# Side-chain variants of an antibody Fv against a MoaD/ThiS family protein

The starting design is an antibody Fv of 223 residues, directed at a MoaD/ThiS family protein from Betaproteobacteria. As modelled, it has no well-defined seat on its target. All structures and binding outcomes described here come from computational prediction, and none has been measured.

Target: MRRSPWRIAYTTKPADTAVPARHPSMAHIFFAASIQRHIATPEREVDARTLGEALEAVFAAQPRLRGYILDDQGALRKHLAVFVDGQPVRDRQHLSDALGENSRVYVIQALTGG

Starting design: VH: QVQLQESGPGLVKPSETLSLTCTVSGFSVSSSFLHWVRQAPGKGLEWLGVIYGNIYTDYNTPFTSRLTISVDTSKNQFSLKLSSVTAADTAVYYCARQDSSYLAHWGQGTLVTVSS VL: EIVLTQSPDFQSVTPKEKVTITCRASQSVGGDLHWYQQKPDQSPKLLIKHASTLMSGIPSRFSGSGSGTDFTLTINSLEAEDAATYYCQQDLGITLTFGQGTKLEIK

Predicted complex (target, then binder):
Amino acid sequence: MRRSPWRIAYTTKPADTAVPARHPSMAHIFFAASIQRHIATPEREVDARTLGEALEAVFAAQPRLRGYILDDQGALRKHLAVFVDGQPVRDRQHLSDALGENSRVYVIQALTGG
Amino acid sequence: QVQLQESGPGLVKPSETLSLTCTVSGFSVSSSFLHWVRQAPGKGLEWLGVIYGNIYTDYNTPFTSRLTISVDTSKNQFSLKLSSVTAADTAVYYCARQDSSYLAHWGQGTLVTVSS
Amino acid sequence: EIVLTQSPDFQSVTPKEKVTITCRASQSVGGDLHWYQQKPDQSPKLLIKHASTLMSGIPSRFSGSGSGTDFTLTINSLEAEDAATYYCQQDLGITLTFGQGTKLEIK
């Protein structure tokens, strides 16, 4: 049984799919060009309250991104830098960082050739 | 009292390297996305690149082969080097700090002229 | 690459008139579009963030609207001090793009 974080009410008919969201906390997720060159990145606006929820919403739309972003334990891969609202992510293991309305999440590769 | 101020030579010869420094105060140079933007005389704003500490740097596509942005945490400064300049690189150069997705804090700008 | 196209490039205006400037994005930027004012020999100044939120200290005659690809900056009753060049800006992705600018002059 699948639960989607942007499923609001339940059920929308195909011809009447707009369900007004009364509680969206739309986070904006940005992927560095180095990631985009390898995998198409999906919709960058998601309704999520934590970093983990936001990333899972992205992975639902593009499952191949999961292996580029997370290790086998579900933690952020060591060489990624992730920023939440201009600050490095605090919880790389459980992705519990809170997102507010219009939070901005940047997912980039931590090392640059130099 | 976030402040940014550009400094560097106002005149650079063609084929040489343009080098500018932005000194910041009121925040750590390593704690924000910091940008260089330029404006040729009579023209619009042109984004050059961004840096976040020693973690991340990126450049506007036309400049990827000539532009280096770097940070000096000990002096609370970040810098721009643009190699192989021509007259087309004559511009006012601004440093700016990103807040959220916009540039709320700008330096005063410094004119750099590329001329023999 | 997202291109922001402003209209008009230039407008000569009379004080007290309503002025409208548009910015069109080549693809949707949601609400992540910002407006700057630049007076001669000055740094750009942020006027409006996120399409419609006025920055502190900006006069209420300025307003912004739009989402997706089409955005508008409005000056409801132009004052002489509003003669400047106006830029829209987006940051879809990690890079920034500015519109080409709209210059307003007083007739």

Residues are numbered sequentially along each chain, without an antibody numbering scheme. Binder residues carry the prefix VH or VL, and unprefixed residues belong to the target. Each candidate is built from and compared with the reference, the best design up to that point.

Candidate 1. VL I94→L renders the binder far stickier toward the target in the prediction. The Fv now takes a definite position, with the new CDR-L3 leucine resting against target Y106. Isoleucine and leucine are equal in size and both nonpolar, so the gain probably comes from shape: moving the branch one carbon away from the backbone may let the side chain fit the aromatic ring. This candidate becomes the reference.

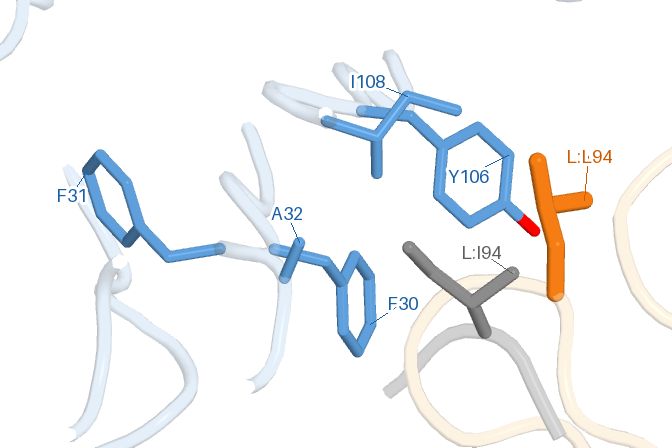
VL I94→L near target F30, Y106 and I108, with the old side chain in gray, the new one in orange and target residues in blue. Only one of the repeated predictions is pictured each time, with dashes for its possible hydrogen bonds; the description keeps to bonds found in a majority of the models.

Candidate 2. The variant VH Y52→L/VH T57→W shows a large loss in predicted affinity. In the reference, VH Y52 of CDR-H2 lies against F83 and P88 and hydrogen-bonds to Q87 and the G86 backbone, while VH T57 only grazes L111. Leucine cannot make those side-chain bonds, and tryptophan adds considerable bulk at the rim. The variant cannot be placed reliably, and either mutation could be responsible. Neither is kept.

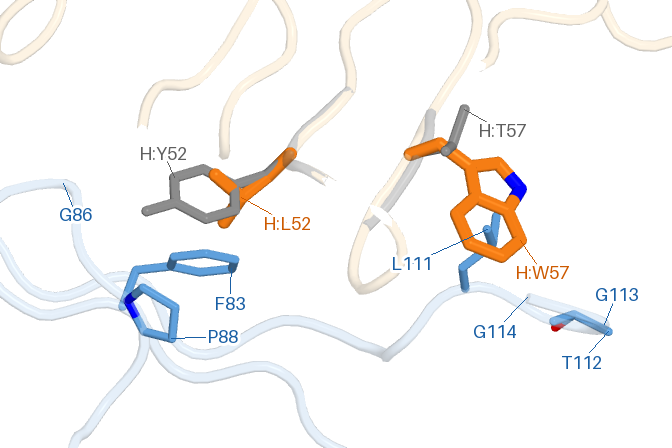
VH Y52→L/VH T57→W overlaid on the reference pose, near target F83, G86, P88 and L111.

Candidate 3. Pairing VH T57→W/VL D91→Y greatly weakens predicted binding, and the reference stands. VL D91 in CDR-L3 had both touched Y106 and hydrogen-bonded to it, whereas VH T57 had merely brushed L111. With large aromatics at both positions, no dependable pose remains. The tryptophan is shared with candidate 2, which makes it a suspect, but disturbing the bond to Y106 is an equally reasonable explanation.

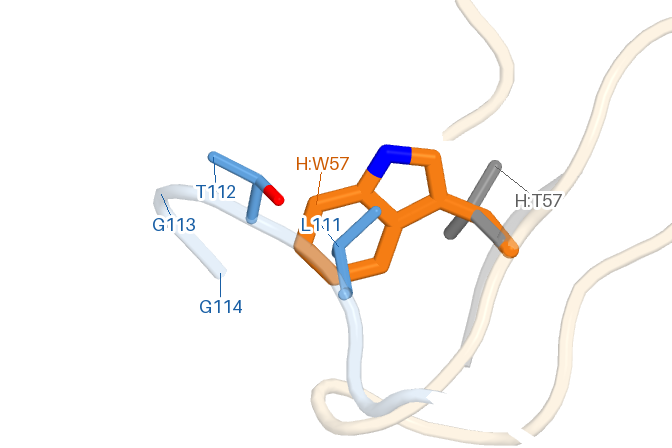
VH T57→W overlaid on the reference pose, beside target L111 through G114.

Candidate 4. The computed result for VL L94→S is much weaker binding. The leucine had packed against Y106, and with serine the Fv loses its defined position. A short polar side chain probably cannot cover the ring as leucine does. Read alongside the starting isoleucine, this suggests that the position needs nonpolar bulk of a particular shape. Leucine stays.

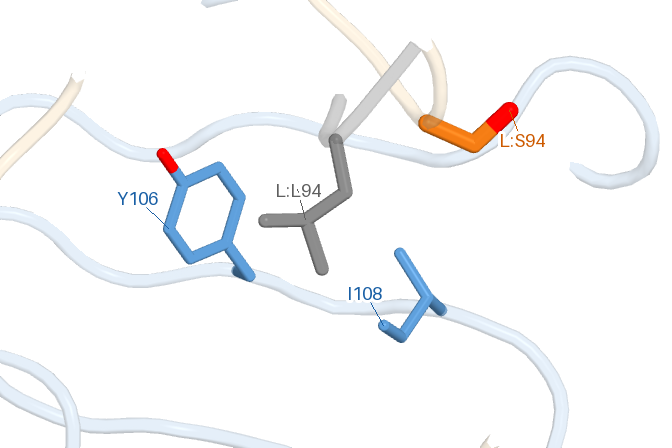
VL L94→S overlaid on the reference pose, beside target Y106 and I108.

Candidate 5. The interface after VH F33→M is predicted to be far less stable. This CDR-H1 phenylalanine sits against two target aromatics, F83 and Y106, and the methionine variant finds no settled arrangement. Methionine is also hydrophobic, so the flat, rigid ring appears to be what matters. The reference is unchanged.

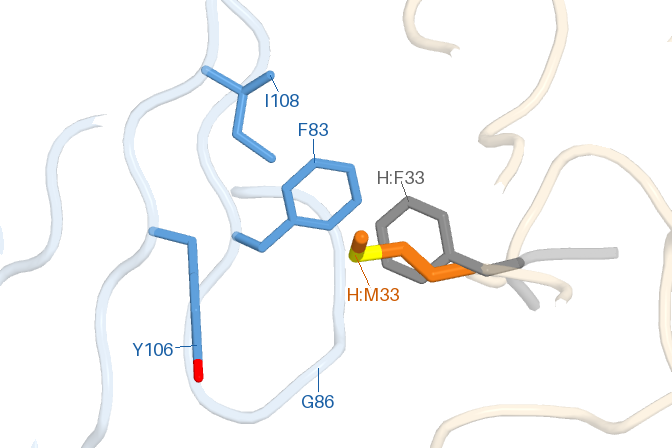
VH F33→M among target F83, G86, Y106 and I108.

Candidate 6. The binder is altered by VH Y52→V/VH S100→R, and its predicted grip on the target is tightened. The valine gives up the tyrosine's contacts with G86, Q87 and P88, keeps F83 and reaches I108, a nonpolar pair suited to it. In CDR-H3, VH S100 had only skimmed R104 and Y106. The arginine lies against D85 and R104, forms a salt bridge with D85 and bonds to Y106 through its backbone. The Fv also shifts: VH Y56 meets A32, VH S101 meets F30 and the VL G31 backbone bonds to E45, while the VH S31 backbone releases Q87. This comparison alone cannot divide the credit, and both mutations pass into the new reference.

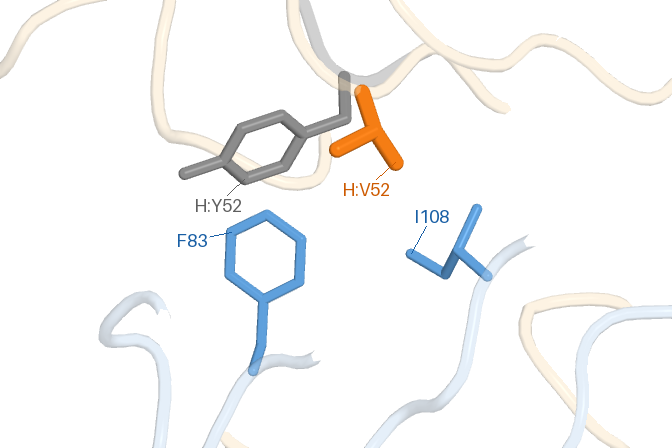
VH Y52→V beside target F83 and I108, with the preceding binder overlaid on the new pose.

Candidate 7. VH R100→S, a return to the original residue, makes the modelled binder stickier. The salt bridge to D85 and the packing on D85 and R104 disappear, but the backbone hydrogen bond to Y106 survives. The salt bridge may not have repaid the cost of holding a long, positive side chain beside the likewise positive R104. This candidate becomes the reference. Since it differs from candidate 1 only by VH Y52→V, the valine is favorable on its own.

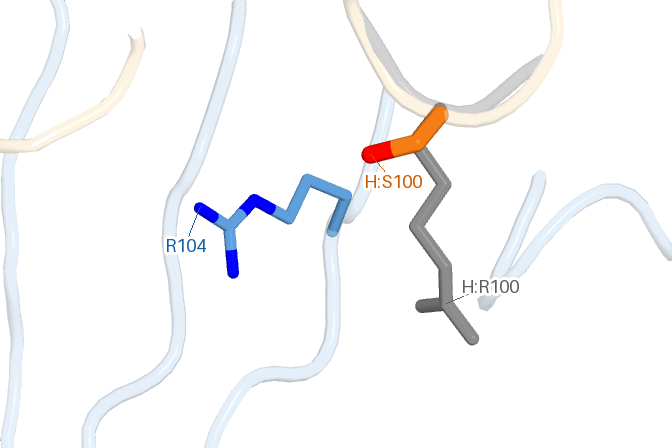
VH R100→S beside target R104, with the preceding binder overlaid on the new pose.

Candidate 8. Assessed against the target, VH I55→H/VH Y56→E gives a steep loss in predicted affinity and is set aside. In the reference CDR-H2, VH I55 leans on F83, and VH Y56 covers A32 and I108 while hydrogen-bonding to the A33 backbone. The variant has no reliable placement. Polar and charged replacements presumably suit this nonpolar patch poorly, though their effects cannot be separated.

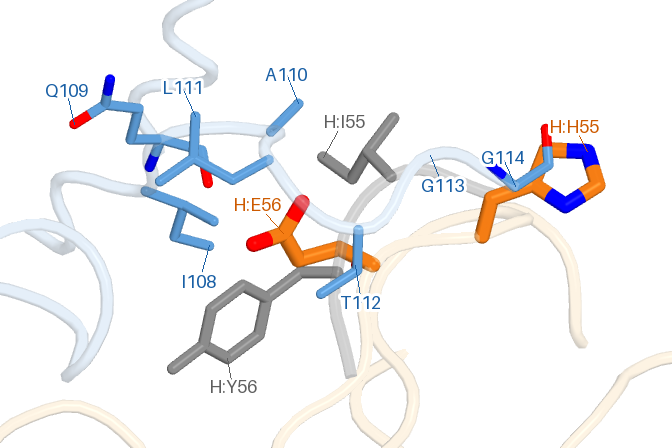
VH I55→H/VH Y56→E overlaid on the reference pose, along target I108 through G114.

Candidate 9. Within CDR-H2, VH N54→G sharply weakens predicted binding. Neither the asparagine nor the glycine makes a lasting contact with the target, yet the Fv adopts a different pose. Direct contacts do not explain this result. Glycine may loosen the loop that presents VH V52, VH I55 and VH Y56. Asparagine is retained.

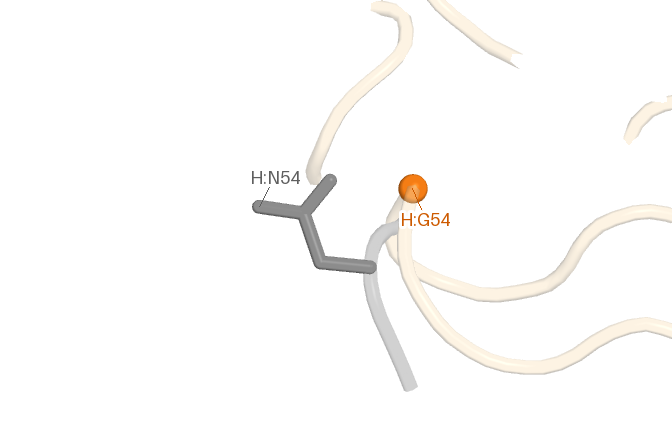
VH N54→G, with the preceding binder overlaid on the new pose and no target residue close enough to draw.

Candidate 10. For VH I55→P, the computation gives much weaker binding. The isoleucine had rested on F83, and with proline the complex is no longer well defined. Proline has less reach and restricts the backbone, so it could both remove that contact and distort CDR-H2. The reference keeps isoleucine.

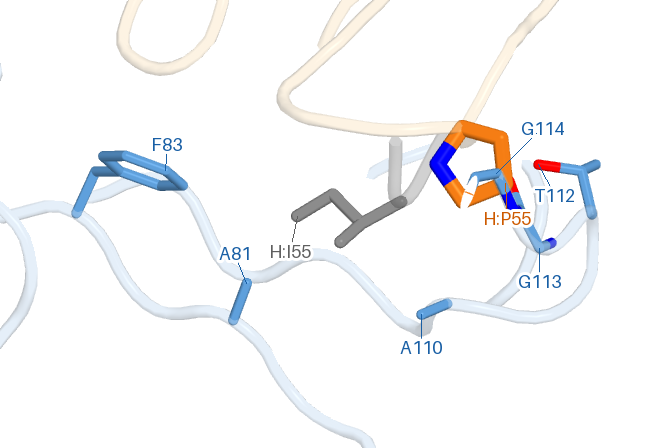
VH I55→P overlaid on the reference pose, near target A81, F83 and A110.

Candidate 11. After VH Y56→N/VH T57→P, the interface is expected to be far less stable. The tyrosine had spanned A32 and I108 and bonded to the A33 backbone, while the threonine lightly touched T112. No convincing pose replaces this arrangement. Asparagine may be too small to stand in for the ring, or proline may bend the loop. Both mutations are dropped.

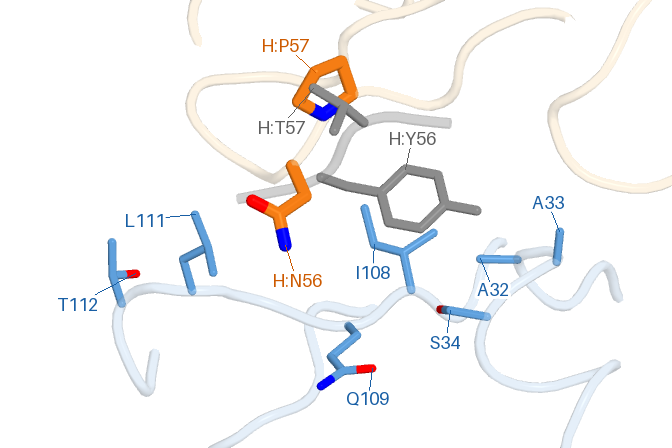
VH Y56→N/VH T57→P near target A32, A33, I108 and T112.

Candidate 12. CDR-L3 is altered by VL G93→Q/VL L94→T, and the modelled grip is greatly loosened. VL G93 had skirted F30 through A33 and Q36, and VL L94 had packed against both Y106 and I108. The variant's position is uncertain. Glutamine may crowd a close approach that glycine permits, while threonine is smaller and more polar than leucine and branches near the backbone, as isoleucine does. The reference stands.

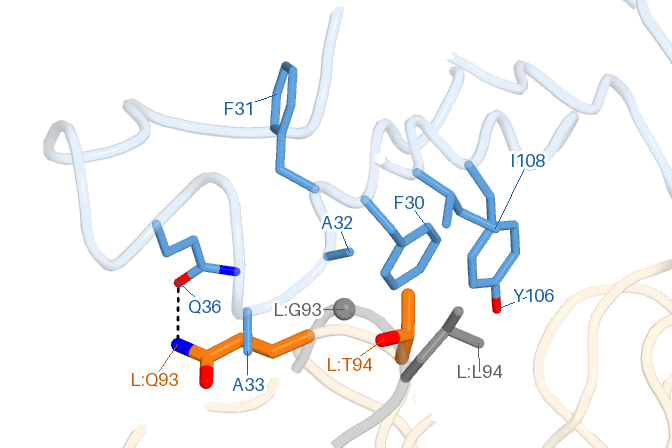
VL G93→Q/VL L94→T near target F30 through A33, Q36, Y106 and I108.

Candidate 13. VH F33→M, now alongside VH V52, renders the binder far less sticky in the prediction. Methionine keeps F83 and Y106 but trades I108 for G86, and the Fv shifts. VH I55 gains A110, VL H50 gains N102 and VH S101 moves from F30 to R104, but the hydrogen bonds from VH Y56 to A33 and from VH S100 to Y106 break. The phenylalanine seems to keep the other loops in register, and it is retained.

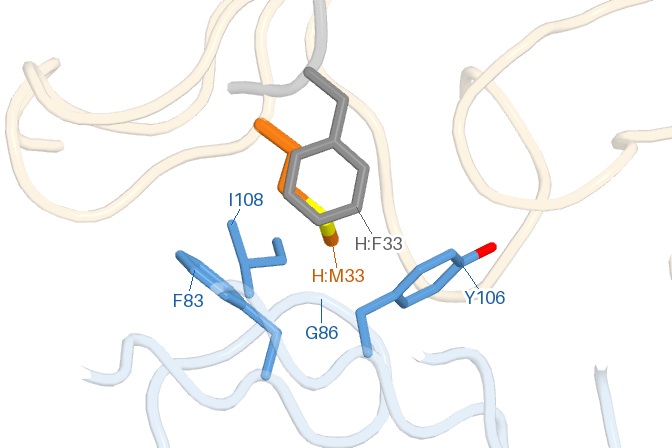
VH F33→M beside target F83, G86, Y106 and I108.

Candidate 14. The variant VH Y56→R/VH T57→I registers a large loss in computed affinity and is not kept. The tyrosine's hold on A32, A33 and I108 and the threonine's slight contact with T112 give way to an ill-defined complex. Arginine is long and can donate hydrogen bonds, but its charge and flexibility probably fit this patch poorly. The isoleucine may also contribute.

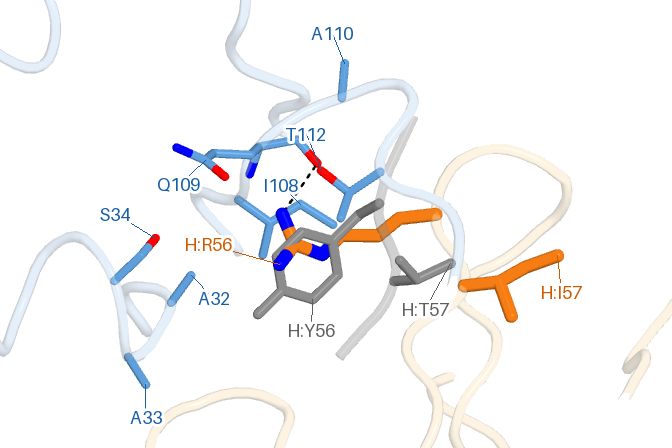
VH Y56→R/VH T57→I near target A32, A33, I108 and T112.

Candidate 15. Across the two chains, VH Y56→W/VL D32→E markedly weakens predicted binding. Tryptophan still covers A32 and I108, but bonds to the backbone of Q109 in place of A33. In CDR-L1, glutamate preserves the aspartate's hydrogen bond to H28, packing on F30 and salt bridge with R104, yet comes close to the negative E43. The Fv shifts, and the VL L92 backbone loses its bond to Q36. Charge repulsion, the larger ring or both could be at fault, and neither mutation is carried forward.

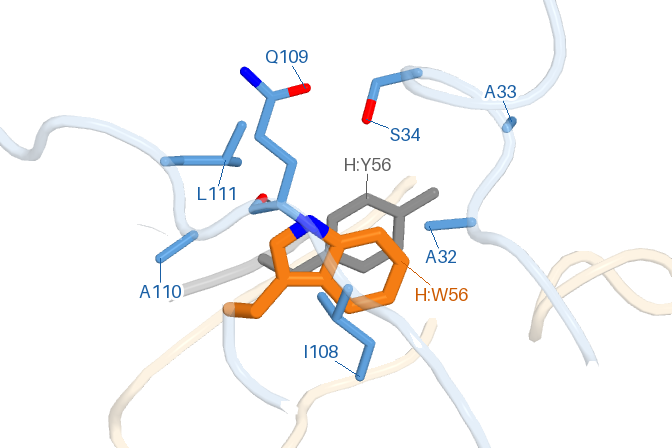
VH Y56→W near target A32, A33, I108 and Q109.

Candidate 16. The computed outcome of VH Q98→S/VL V29→I is much weaker binding, with no trustworthy pose. VH Q98 in CDR-H3 had hydrogen-bonded to Y106, which serine may be too short to reach. VL V29 has no persistent target contact, so any effect of isoleucine would probably act through the shape of CDR-L1. The reference is unchanged.

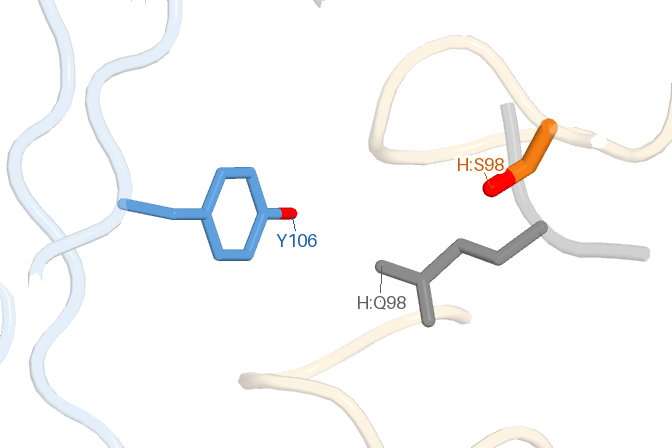
VH Q98→S beside target Y106.

Candidate 17. With VH S101→E/VL D91→G, the modelled interface is far less stable. Both original residues had touched F30, and VL D91 had also hydrogen-bonded to Y106. The variant does not settle on the target. Glycine removes the bonding side chain and glutamate brings a charge toward a nonpolar ring, either of which could account for the loss. Both are discarded.

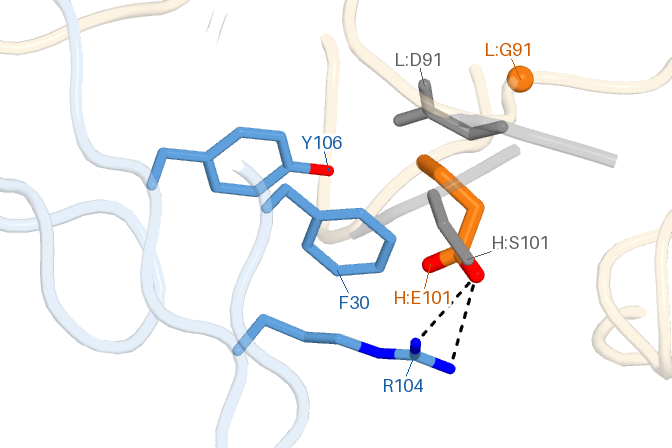
VH S101→E/VL D91→G near target F30, R104 and Y106.

Candidate 18. The binder is altered by VH F33→Y, and its predicted grip is greatly loosened. Like methionine in candidate 13, tyrosine keeps F83 and Y106 but exchanges I108 for G86. As the Fv shifts, VH Y56 loses its bond to A33, VH S101 leaves F30 and VL D32 loses its bond to H28. An aromatic ring alone is apparently insufficient, and the site seems to accommodate the extra hydroxyl poorly. Phenylalanine stays.

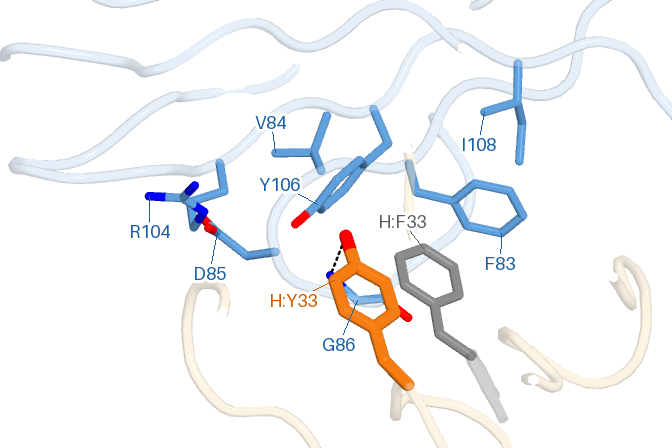
VH F33→Y near target F83, G86, Y106 and I108.

The best design in the series is candidate 7. It differs from the start by VH Y52→V/VL I94→L, is predicted to bind far better, and has a confidently modelled interface.

Final design: VH: QVQLQESGPGLVKPSETLSLTCTVSGFSVSSSFLHWVRQAPGKGLEWLGVIVGNIYTDYNTPFTSRLTISVDTSKNQFSLKLSSVTAADTAVYYCARQDSSYLAHWGQGTLVTVSS VL: EIVLTQSPDFQSVTPKEKVTITCRASQSVGGDLHWYQQKPDQSPKLLIKHASTLMSGIPSRFSGSGSGTDFTLTINSLEAEDAATYYCQQDLGLTLTFGQGTKLEIK

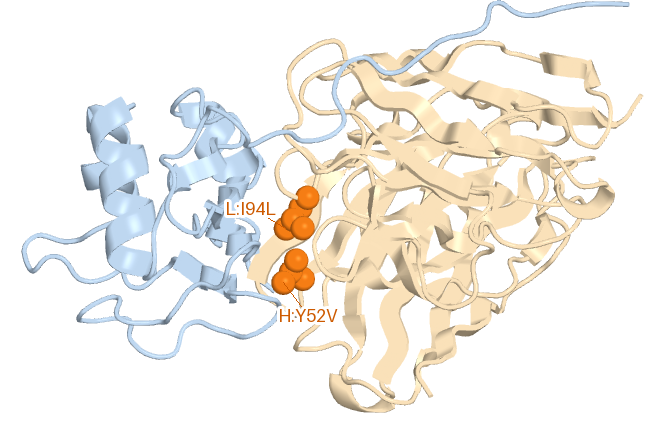
The whole final complex, with the target in pale blue, the binder in pale orange and the side chains that differ from the start as orange spheres.

The predictions favor a binder that covers target F83, Y106 and I108 with closely fitting nonpolar side chains: phenylalanine at VH 33, valine at VH 52, isoleucine at VH 55 and leucine at VL 94. VH Y56 extends this cover to A32 and bonds to the A33 backbone. Target Y106 also takes polar partners, namely VH Q98, VL D91 and the backbone of VH S100. Around this center, VH S101, VL D32 and VL D91 meet F30, the short acidic VL D32 engages H28 and R104, VL H50 bonds to R104, and the VL L92 backbone bonds to Q36.

The predictions disfavor methionine or tyrosine at VH 33, isoleucine or serine at VL 94, and arginine at VH 100 despite its salt bridge. They also disfavor glycine at VH 54 and proline at VH 55, both likely to alter the CDR-H2 backbone. Replacing VH Y56, VH T57 or VL D91 looks unpromising too, although that evidence comes only from paired mutations. As modelled, this target rewards side chains whose shape fits its nonpolar patch while leaving the surrounding hydrogen bonds in place.